# Case Study: A Three-Helix Minibinder on a Helical Face of RecX

The target is the regulatory protein RecX from Bacillota bacterium; the chain shown may be one domain of it. RecX proteins are best known as regulators of the recombinase RecA.

Target sequence: MPDDLVEAKGYALNLLSYRPYSVEELRQRLRKKGFTEAATGQVIALMTDYGYLNDEAYARRWIEILLQRRGYGKRRLLQELLSRGIKGSLAESLLEEIPDSAELDRARALARRKVRSLAKSSRPKTYRRLAQYLTRQGFAPDISRKVLEEVLPPRE

The site mixes several kinds of chemistry. Helices present greasy side chains (V6, L13, L16, L46, M47) beside aromatic ones (Y11, Y18, Y50) and polar or charged ones (E7, K9, N14, S17), and a loop adds G51 and Y52. A binder must cover the greasy surface without leaving the polar groups unsatisfied.

The starting minibinder has 65 residues. Its second and third helices, and the loop joining them, face the target.

Starting binder sequence: MSDQTPRELLDAARELVRKYPDSPAARFLPRFLEMQEADGEDYLPEDARKAIRRVIKKIRAEAAA

This is the structural model for those sequences.
């Protein structure tokens, strides 16, 4: 009779040989495959102890990718990490390492580029479109308002 | 591919770790091998065999580049 733990370890190692996983991603894959909760928990502990699972390293890699490929603000980065199974306390801790000035510079760059790509329209329409864009990219309202005031001319 | 015994496959992996200690792909194997030694080497489930074979292939491809 095959041991459920032995089979679950083999399955997990096979997955991990392809790419890194978060703890929660691996847990869900083991559950979906039909392993018991006991075997799943033991495999998670074992893979963590041997260094095959490391949510901090996994999350840092995704932050790097998402900043480089998308230029997301911290609110959007948090959502992306949570969706990948990273615990909120870890995700918030890692995102605090991003300096406020770097996030503001990123929002400025995105806003300036976006404003050039928008069709000419009234200032209120341009403001609304850019504000919606910065919100979707994950920038907090205070950062967005500051950038909009810097990028757009004063109201008339 | 059922012809390799578990020990033959594990020994092939050990040889590659010794030969290519700086290979990024080979870094997967030492902890796997340590874990499997603790479990005994008479049984290796098919998914674990797939993992070892994939990593062996990666090491060989890296060495050929």
């Amino acid at each position: 009779m095959p041991d459920d733990l032995v089979e679950a370890k083999g399955y997990a190692l096979n997955l991990l040989s392809y790419r890194p996983y978060s703890v929660e991603e691996l847990r869900q894959r083991l559950r979906k495959k039909g392993f018991t909760e006991a075997a799943t928990g033991q495999v998670i502990a074992l893979m963590t102890d041997y260094g095959y699972l490391n949510d901090e390293a996994y999350a840092r890699r995704w932050i790097e990718i998402l900043l480089q490929r998308r230029g997301y603000g911290k609110r959007r980065l948090l959502q992306e990490l949570l969706s990948r199974g990273i615990k909120g306390s870890l995700a918030e801790s890692l995102l605090e390492e991003i300096p406020d000035s770097a996030e503001l510079d990123r929002a400025r760059a995105l806003a300036r580029r976006k404003v050039r790509s928008l069709a000419k329209s009234s200032r209120p329409k341009t403001y609304r479109r850019l504000a919606q864009y910065l919100t979707r990219q994950g920038f907090a309202p205070d950062i967005s308002r500051k950038v909009l005031e810097e990028v757009l001319p004063p109201r008339e | 591919m059922s012809d390799q015994t578990p020990r033959e496959l594990l020994d092939a992996a050990r040889e590659l770790v010794r030969k290519y200690p700086d290979s990024p792909a080979a870094r997967f194997l030492p902890r796997f091998l340590e874990m499997q030694e603790a479990d005994g080497e008479d049984y290796l489930p098919e998914d674990a065999r797939k993992a070892i074979r994939r990593v062996i292939k990666k090491i060989r491809a890296e060495a050929a580049a």

Structures and binding outcomes alike are computed from modelled interfaces; none is measured. Each variant is compared with the parent sequence, the best design so far, and its edits join the parent only if binding is predicted to improve.

1. Incorporating D to N at position 39, Y to E at position 43 and R to S at position 54 is predicted to reduce affinity greatly, so the parent sequence stands. In the parent, D39 on helix 2 forms a salt bridge with target K9. Y43, in the loop, packs against V6 and hydrogen-bonds to E7, while R54 on helix 3 packs on S17 and Y18 and hydrogen-bonds to Y18. The variant has no reliable modelled placement, so its new contacts are unknown. Charge may contribute: the edits remove a negative group facing K9 and add one near E7.

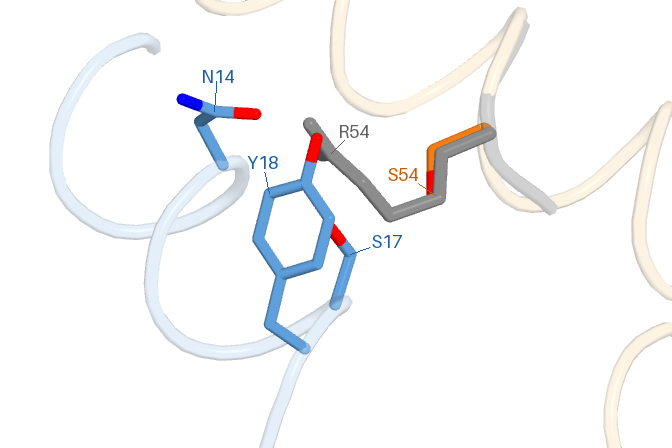
Close-up of R to S at position 54, with the old side chain gray, the new one orange and target residues N14, S17 and Y18 blue. Throughout, dashed lines are the polar contacts of just the one model drawn; a bond that most other predictions lack is treated as absent in the text.

2. Annotation for the binder: F to W at position 32, A to L at position 48 and R to K at position 54 make it bind the target far worse, by prediction. The parent is kept. F32 on helix 2 packs on L13, and its backbone hydrogen-bonds to Y52. A48, on helix 3, only grazes G10, and R54 serves Y18 and S17 as before. No dependable pose emerges for the variant. Added bulk at position 48, close to the target, is one possible cause, but the three edits cannot be separated.

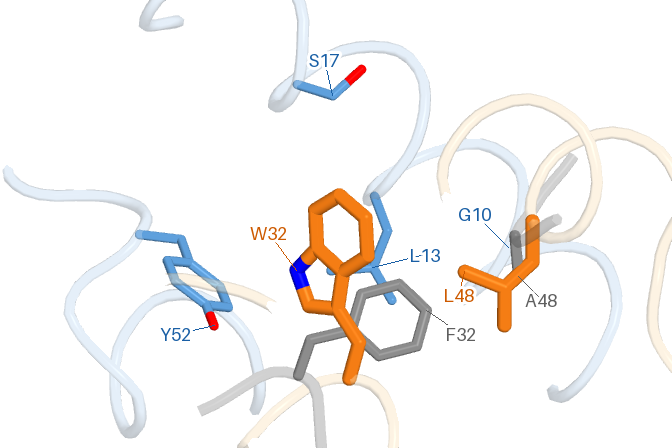
Close-up of F to W at position 32 and A to L at position 48, with target residues G10, L13, S17 and Y52.

3. Binding-wise, the variant with R to E at position 31, F to L at position 32 and A to H at position 51 is severely impaired in the prediction, and the parent is unchanged. R31 on helix 2 packs on Y50 and Y52, and its side chain hydrogen-bonds to the backbone of Y50. F32 covers L13, and A51 on helix 3 rests on N14. The model cannot place the variant with confidence. Glutamate is shorter than arginine and opposite in charge, so it probably cannot stand in for R31.

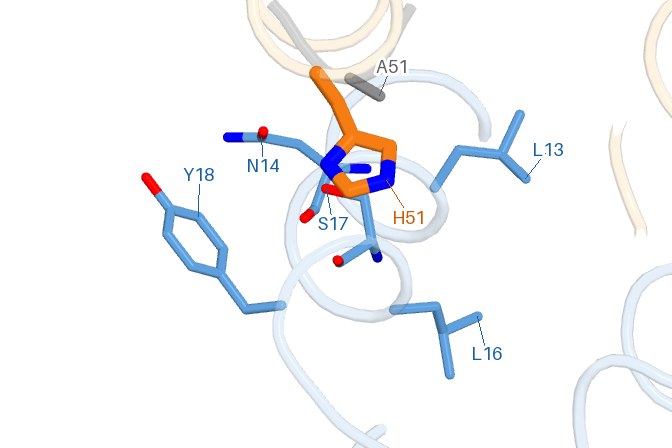
Close-up of A to H at position 51, laid onto the parent's pose, with target residues L13, N14, L16, S17 and Y18.

4. Incorporating R to L at position 31, P to K at position 45 and K to Y at position 50 is predicted to reduce affinity by a wide margin; none of these edits is carried forward. P45, in the loop, packs on V6, and K50 on helix 3 makes only marginal contact with N14. R31 has the larger role, against Y50 and Y52. The variant's own interface remains unresolved. A leucine side chain cannot form hydrogen bonds, so the link to the Y50 backbone is presumably lost.

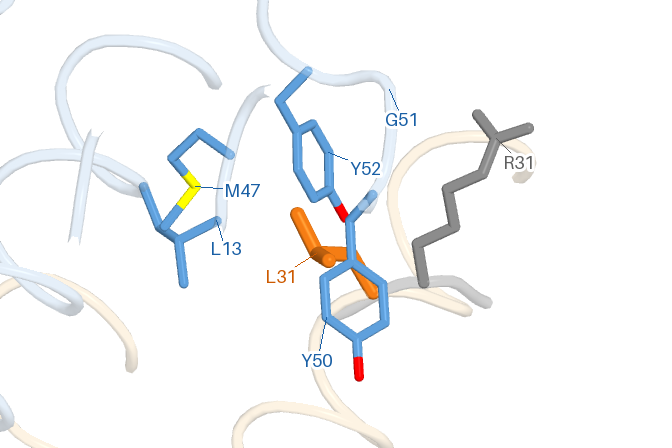
Close-up of R to L at position 31, laid onto the parent's pose, with target residues L13, M47, Y50, G51 and Y52.

5. Annotation for the binder: E to L at position 34, A to Q at position 51 and R to M at position 54 make it bind the target much worse, as modelled. The parent sequence remains. E34 on helix 2 packs on Y50, A51 sits against N14, and R54 reaches S17 and Y18. What replaces these contacts is unclear, since no trustworthy pose is found. Methionine has neither the charge of arginine nor its capacity to hydrogen-bond to Y18, which may be part of the loss.

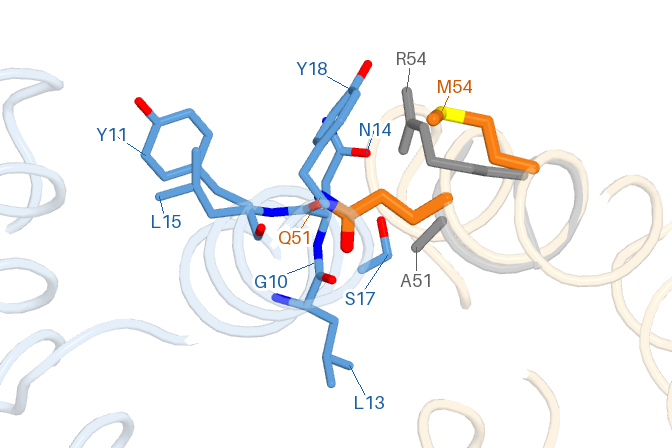
Close-up of A to Q at position 51 and R to M at position 54, laid onto the parent's pose, with target residues G10, Y11, L13, N14, L15, S17 and Y18.

6. Binding-wise, the variant with F to L at position 32, E to Q at position 34 and P to Y at position 45 is impaired in the prediction, though less drastically than a collapse of the interface would suggest. The parent is retained. Here the pose is clear. L32 still packs on L13 and keeps its backbone hydrogen bond to Y52, and Q34 still packs on Y50. Y45 trades V6 for E7, and R31 gains contact with G51. Elsewhere, Y43 loses its hydrogen bond to E7 and A51 its packing on N14. The lost polar contact at E7 may matter most.

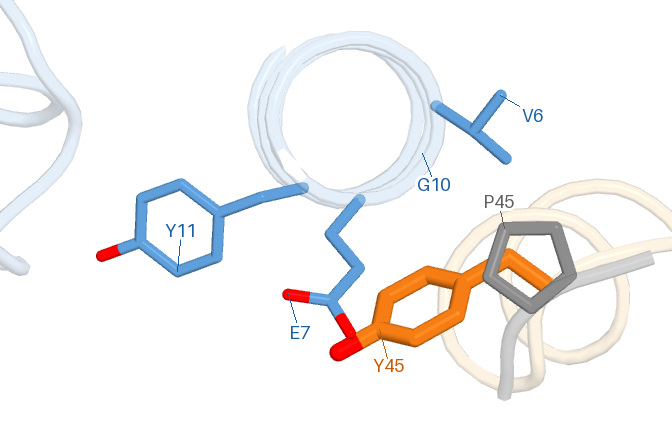
Close-up of P to Y at position 45, with target residues V6, E7, G10 and Y11.

7. Incorporating F to L at position 28, E to K at position 34 and R to W at position 54 is predicted to reduce affinity strongly, leaving the parent as it was. F28 on helix 2 packs on L13, L16, S17 and Y52, and its backbone hydrogen-bonds to Y52. E34 touches Y50; R54 holds S17 and Y18. The variant's contacts cannot be read reliably. Leucine is smaller than phenylalanine and has no aromatic ring, so it may cover this greasy patch less well.

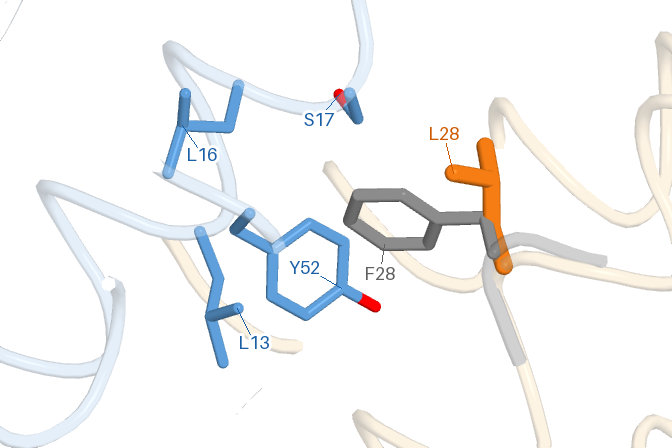
Close-up of F to L at position 28, with target residues L13, L16, S17 and Y52.

8. Annotation for the binder: F to L at position 28, F to V at position 32 and R to Y at position 54 make it bind the target far worse, according to the model. The parent does not change. F28 and F32 are neighbours on the same face of helix 2, both packing on L13 and both joined to Y52 through their backbones. R54 lies farther along, at S17 and Y18. Again the variant lacks a credible pose. Two aromatic side chains shrink at once, which probably removes greasy surface from the centre of the interface.

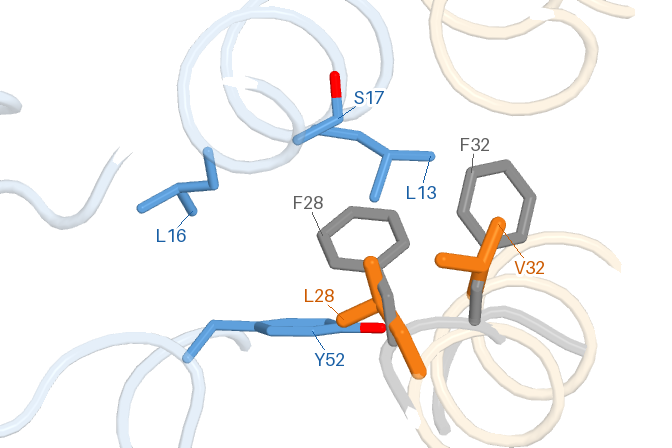
Close-up of F to L at position 28 and F to V at position 32, with target residues L13, L16, S17 and Y52.

9. Binding-wise, the variant with D to E at position 39, D to E at position 47 and A to E at position 51 is badly impaired in the prediction, so the parent stays. D39 pairs with K9, D47 at the start of helix 3 packs on G10 and Y11, and A51 rests on N14. No firm placement is obtained. The first two edits preserve charge and lengthen the side chain; the third puts a larger, charged group where a small one sat, a plausible source of trouble.

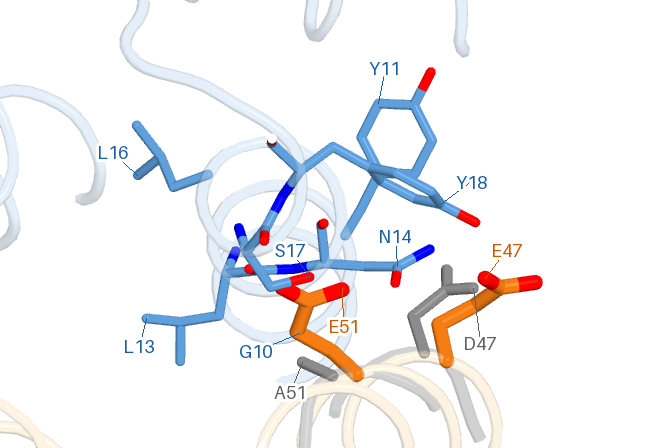
Close-up of D to E at position 47 and A to E at position 51, laid onto the parent's pose, with target residues G10, Y11, L13, N14, L16, S17 and Y18.

10. Incorporating F to L at position 32, Y to R at position 43 and A to I at position 51 is predicted to reduce affinity heavily, and the parent is kept. The edits touch three separate parts of the interface: F32 at L13, Y43 at V6 and E7, and A51 at N14. The new contacts stay undetermined because the pose is not dependable. Arginine cannot supply the aromatic ring that Y43 lays against V6, which may contribute.

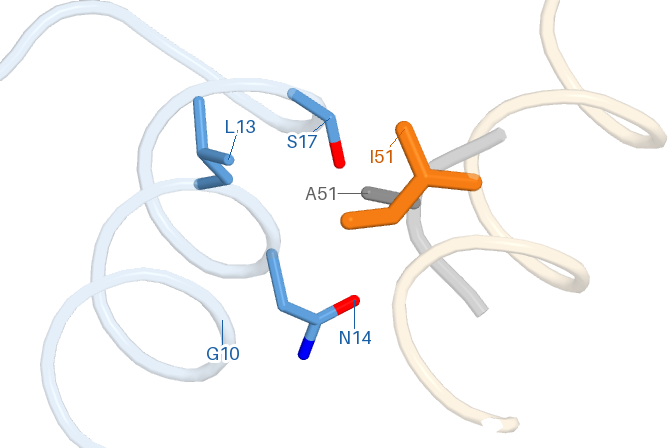
Close-up of A to I at position 51, with target residues G10, L13, N14 and S17.

11. Annotation for the binder: F to Y at position 32, E to D at position 41 and A to G at position 51 make it bind the target better, by prediction. All three edits enter the parent sequence. Y32 keeps the packing on L13 and the backbone hydrogen bond to Y52, and now also packs on Y52. G51 exchanges side-chain packing on N14 for a backbone hydrogen bond to it. Position 41, in the loop, has no steady contact before or after. I52 gains L13, while M35 loses L46. The added aromatic contact at Y52 may help, though no edit is tested alone.

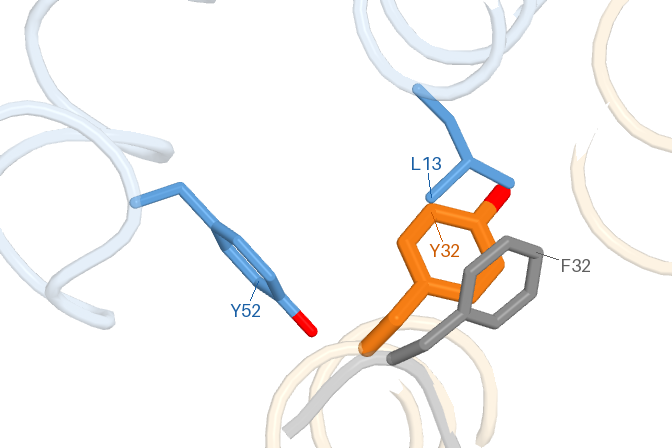
Close-up of F to Y at position 32, with target residues L13 and Y52.

12. Binding-wise, the variant with A to L at position 12, R to Q at position 27 and P to G at position 30 is improved in the prediction, and these edits join the parent too. None of the three positions, one on helix 1 and two on helix 2, steadily touches the target before or after. The changes appear elsewhere: M35 gains packing on K9 and L46, while Y32 loses Y52 and I52 loses L13. The contacts do not explain why these edits help.

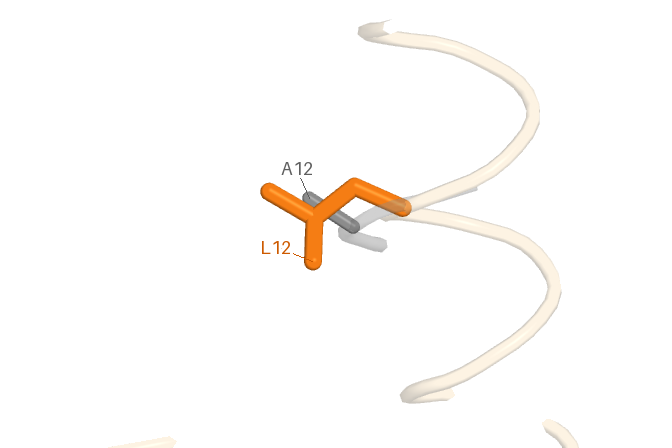
Close-up of A to L at position 12, where no target residue is close enough to be drawn.

13. Incorporating M to Y at position 35, A to V at position 48 and R to Y at position 54 is predicted to reduce affinity greatly; the parent stands. M35 on helix 2 is a broad greasy contact, packing on K9, L46, M47, Y50 and Y52. A48 lightly meets G10 and L13, and R54 packs on S17 and Y18. The variant has no convincing pose. Tyrosine is bulkier and more rigid than methionine, so it may fit poorly among these side chains.

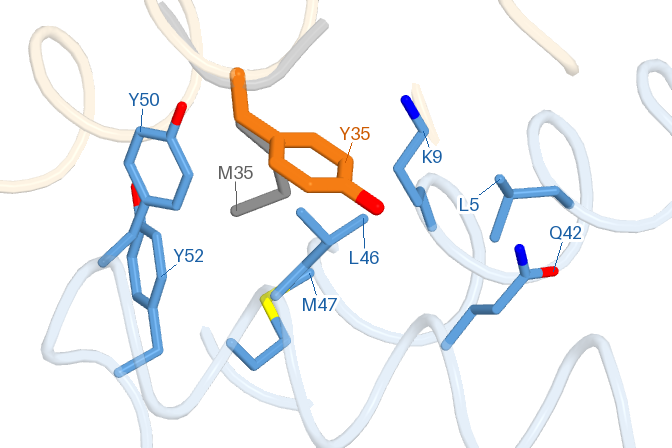
Close-up of M to Y at position 35, laid onto the parent's pose, with target residues L5, K9, Q42, L46, M47, Y50 and Y52.

14. Annotation for the binder: R to E at position 31, Y to L at position 32 and E to D at position 34 make it bind the target far worse in the model. The parent is unaltered. R31 holds Y50 and Y52; Y32 packs on K9 and L13, with its backbone bonded to Y52; E34 has only slight contact with Y50. The variant's arrangement cannot be trusted. Leucine at 32 gives up the aromatic ring, a possible cost alongside the reversed charge at 31.

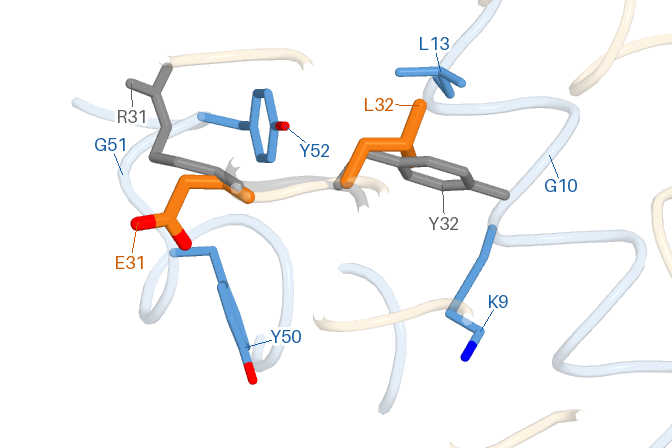
Close-up of R to E at position 31 and Y to L at position 32, laid onto the parent's pose, with target residues K9, G10, L13, Y50, G51 and Y52.

15. Binding-wise, the variant with Y to L at position 43, A to T at position 48 and V to K at position 55 is severely impaired in the prediction, and the parent remains. This pose is readable. L43 still packs on V6 but loses the hydrogen bond to E7. T48 packs on L13, and K55 packs on S17 and hydrogen-bonds to its backbone, a bond K58 gives up. D47 gains G10, while R31 loses packing on Y50 and M35 on K9. Leucine's inability to hydrogen-bond to E7 may explain part of the drop.

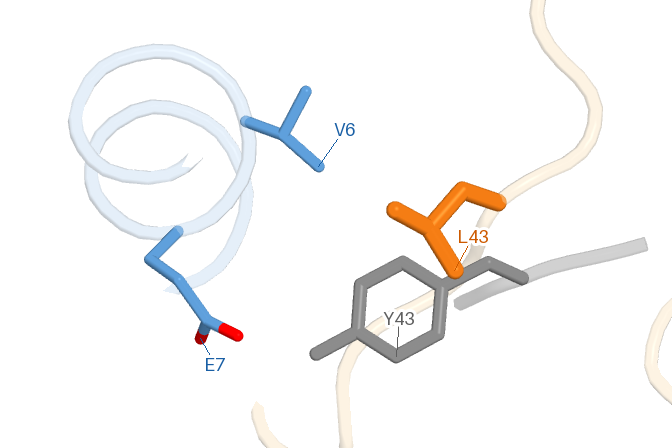
Close-up of Y to L at position 43, with target residues V6 and E7.

16. Incorporating L to V at position 29, R to V at position 31 and R to H at position 54 is predicted to reduce affinity, plainly but not drastically. The parent is kept. V29 loses a faint contact with Y52. V31 still packs on Y50 and Y52 but no longer hydrogen-bonds to the Y50 backbone, and H54 still packs on S17 and Y18. D47 gains G10, I52 gains L13 and V55 gains S17, while M35 loses K9. The new greasy contacts apparently do not repay the missing polar one at Y50.

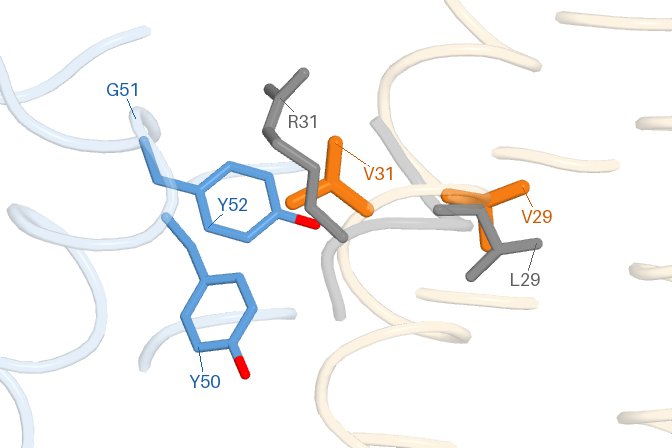
Close-up of R to V at position 31 and L to V at position 29, with target residues Y50, G51 and Y52.

17. Annotation for the binder: F to N at position 28, A to F at position 48 and R to K at position 54 make it bind the target much worse, by prediction, so nothing is carried forward. F28 is the aromatic side chain set among L13, L16, S17 and Y52; A48 is small and near G10 and L13; R54 packs on S17 and Y18. No reliable pose shows what follows. Asparagine is small and polar, a likely poor match for the leucines facing F28.

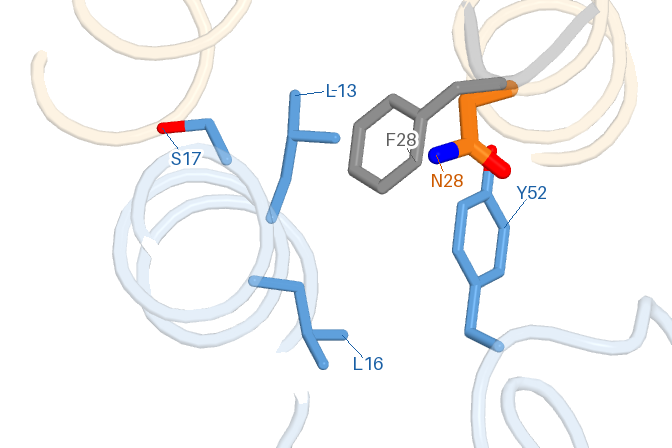
Close-up of F to N at position 28, laid onto the parent's pose, with target residues L13, L16, S17 and Y52.

18. Binding-wise, the variant with M to L at position 35, D to E at position 47 and G to A at position 51 is essentially unchanged in the prediction; the parent keeps M35, D47 and G51. L35 retains K9, L46, M47 and Y50 but loses Y52. E47 still packs on Y11 and adds a hydrogen bond to N14, and A51 packs on L13 and N14. R54 gains hydrogen bonds to N14 and S17 but loses its packing on S17, and R31 loses Y50. Gains and losses may simply offset each other.

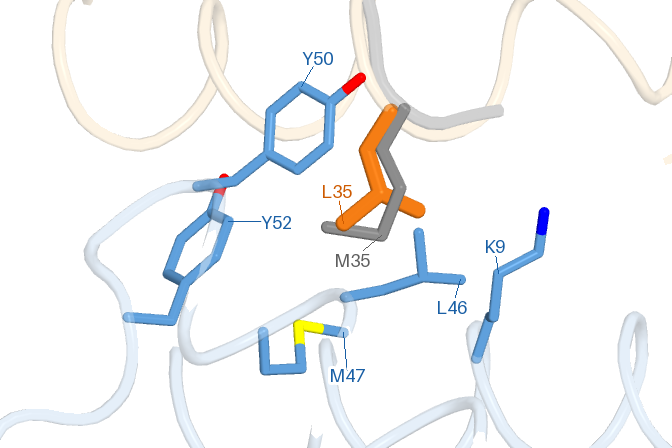
Close-up of M to L at position 35, with target residues K9, L46, M47, Y50 and Y52.

The best design overall is therefore the parent carrying L12, Q27, G30, Y32, D41 and G51. Its predicted binding is far better than that of the starting design.

Final binder sequence: MSDQTPRELLDLARELVRKYPDSPAAQFLGRYLEMQEADGDDYLPEDARKGIRRVIKKIRAEAAA

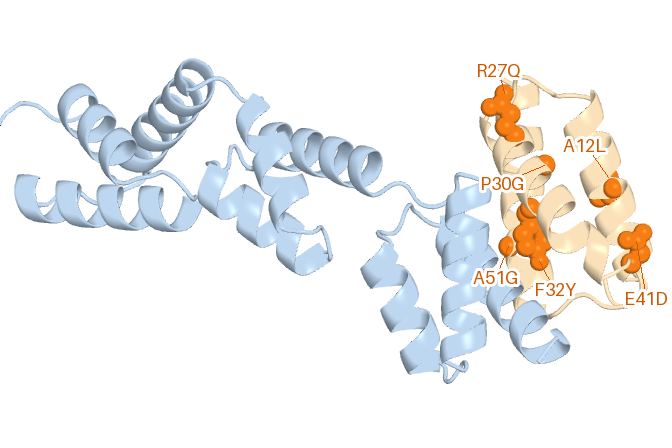
The whole final complex, with the target pale blue, the binder pale orange and the side chains that differ from the start shown as orange spheres.

**What this target wants from a binder**

The predictions favor a greasy, partly aromatic helix 2 against L13, L16, L46, M47 and the tyrosines. Position 28 is best left as phenylalanine; leucine and asparagine appear only in variants that do much worse. Position 32 suits phenylalanine or, in the improved design, tyrosine, while tryptophan, leucine and valine occur only in losing sets. Position 35 wants a flexible greasy side chain: methionine serves, leucine seems tolerated, and tyrosine comes with a large loss.

Polar contacts frame this core. Arginine at 31 is favored for packing on Y50 and Y52 and bonding to the Y50 backbone; every replacement accompanies a loss. Aspartate at 39 faces K9, and both asparagine and glutamate there coincide with large drops. Tyrosine at 43 combines packing on V6 with a hydrogen bond to E7, and no substitute tried matches it. Proline at 45 is also best kept.

On helix 3, small residues are favored where the chains run close: alanine at 48, and glycine or alanine at 51. Larger side chains at either position appear only in variants that do much worse. Position 47 accepts aspartate and perhaps glutamate. Arginine at 54 is the safest choice beside S17 and Y18, and K58, never varied, bonds to the S17 backbone.

Most of these edits were made in groups, so each preference is a likelihood, not an isolated effect. The gain from positions 12, 27 and 30 also shows that predicted binding can shift through residues that never touch the target.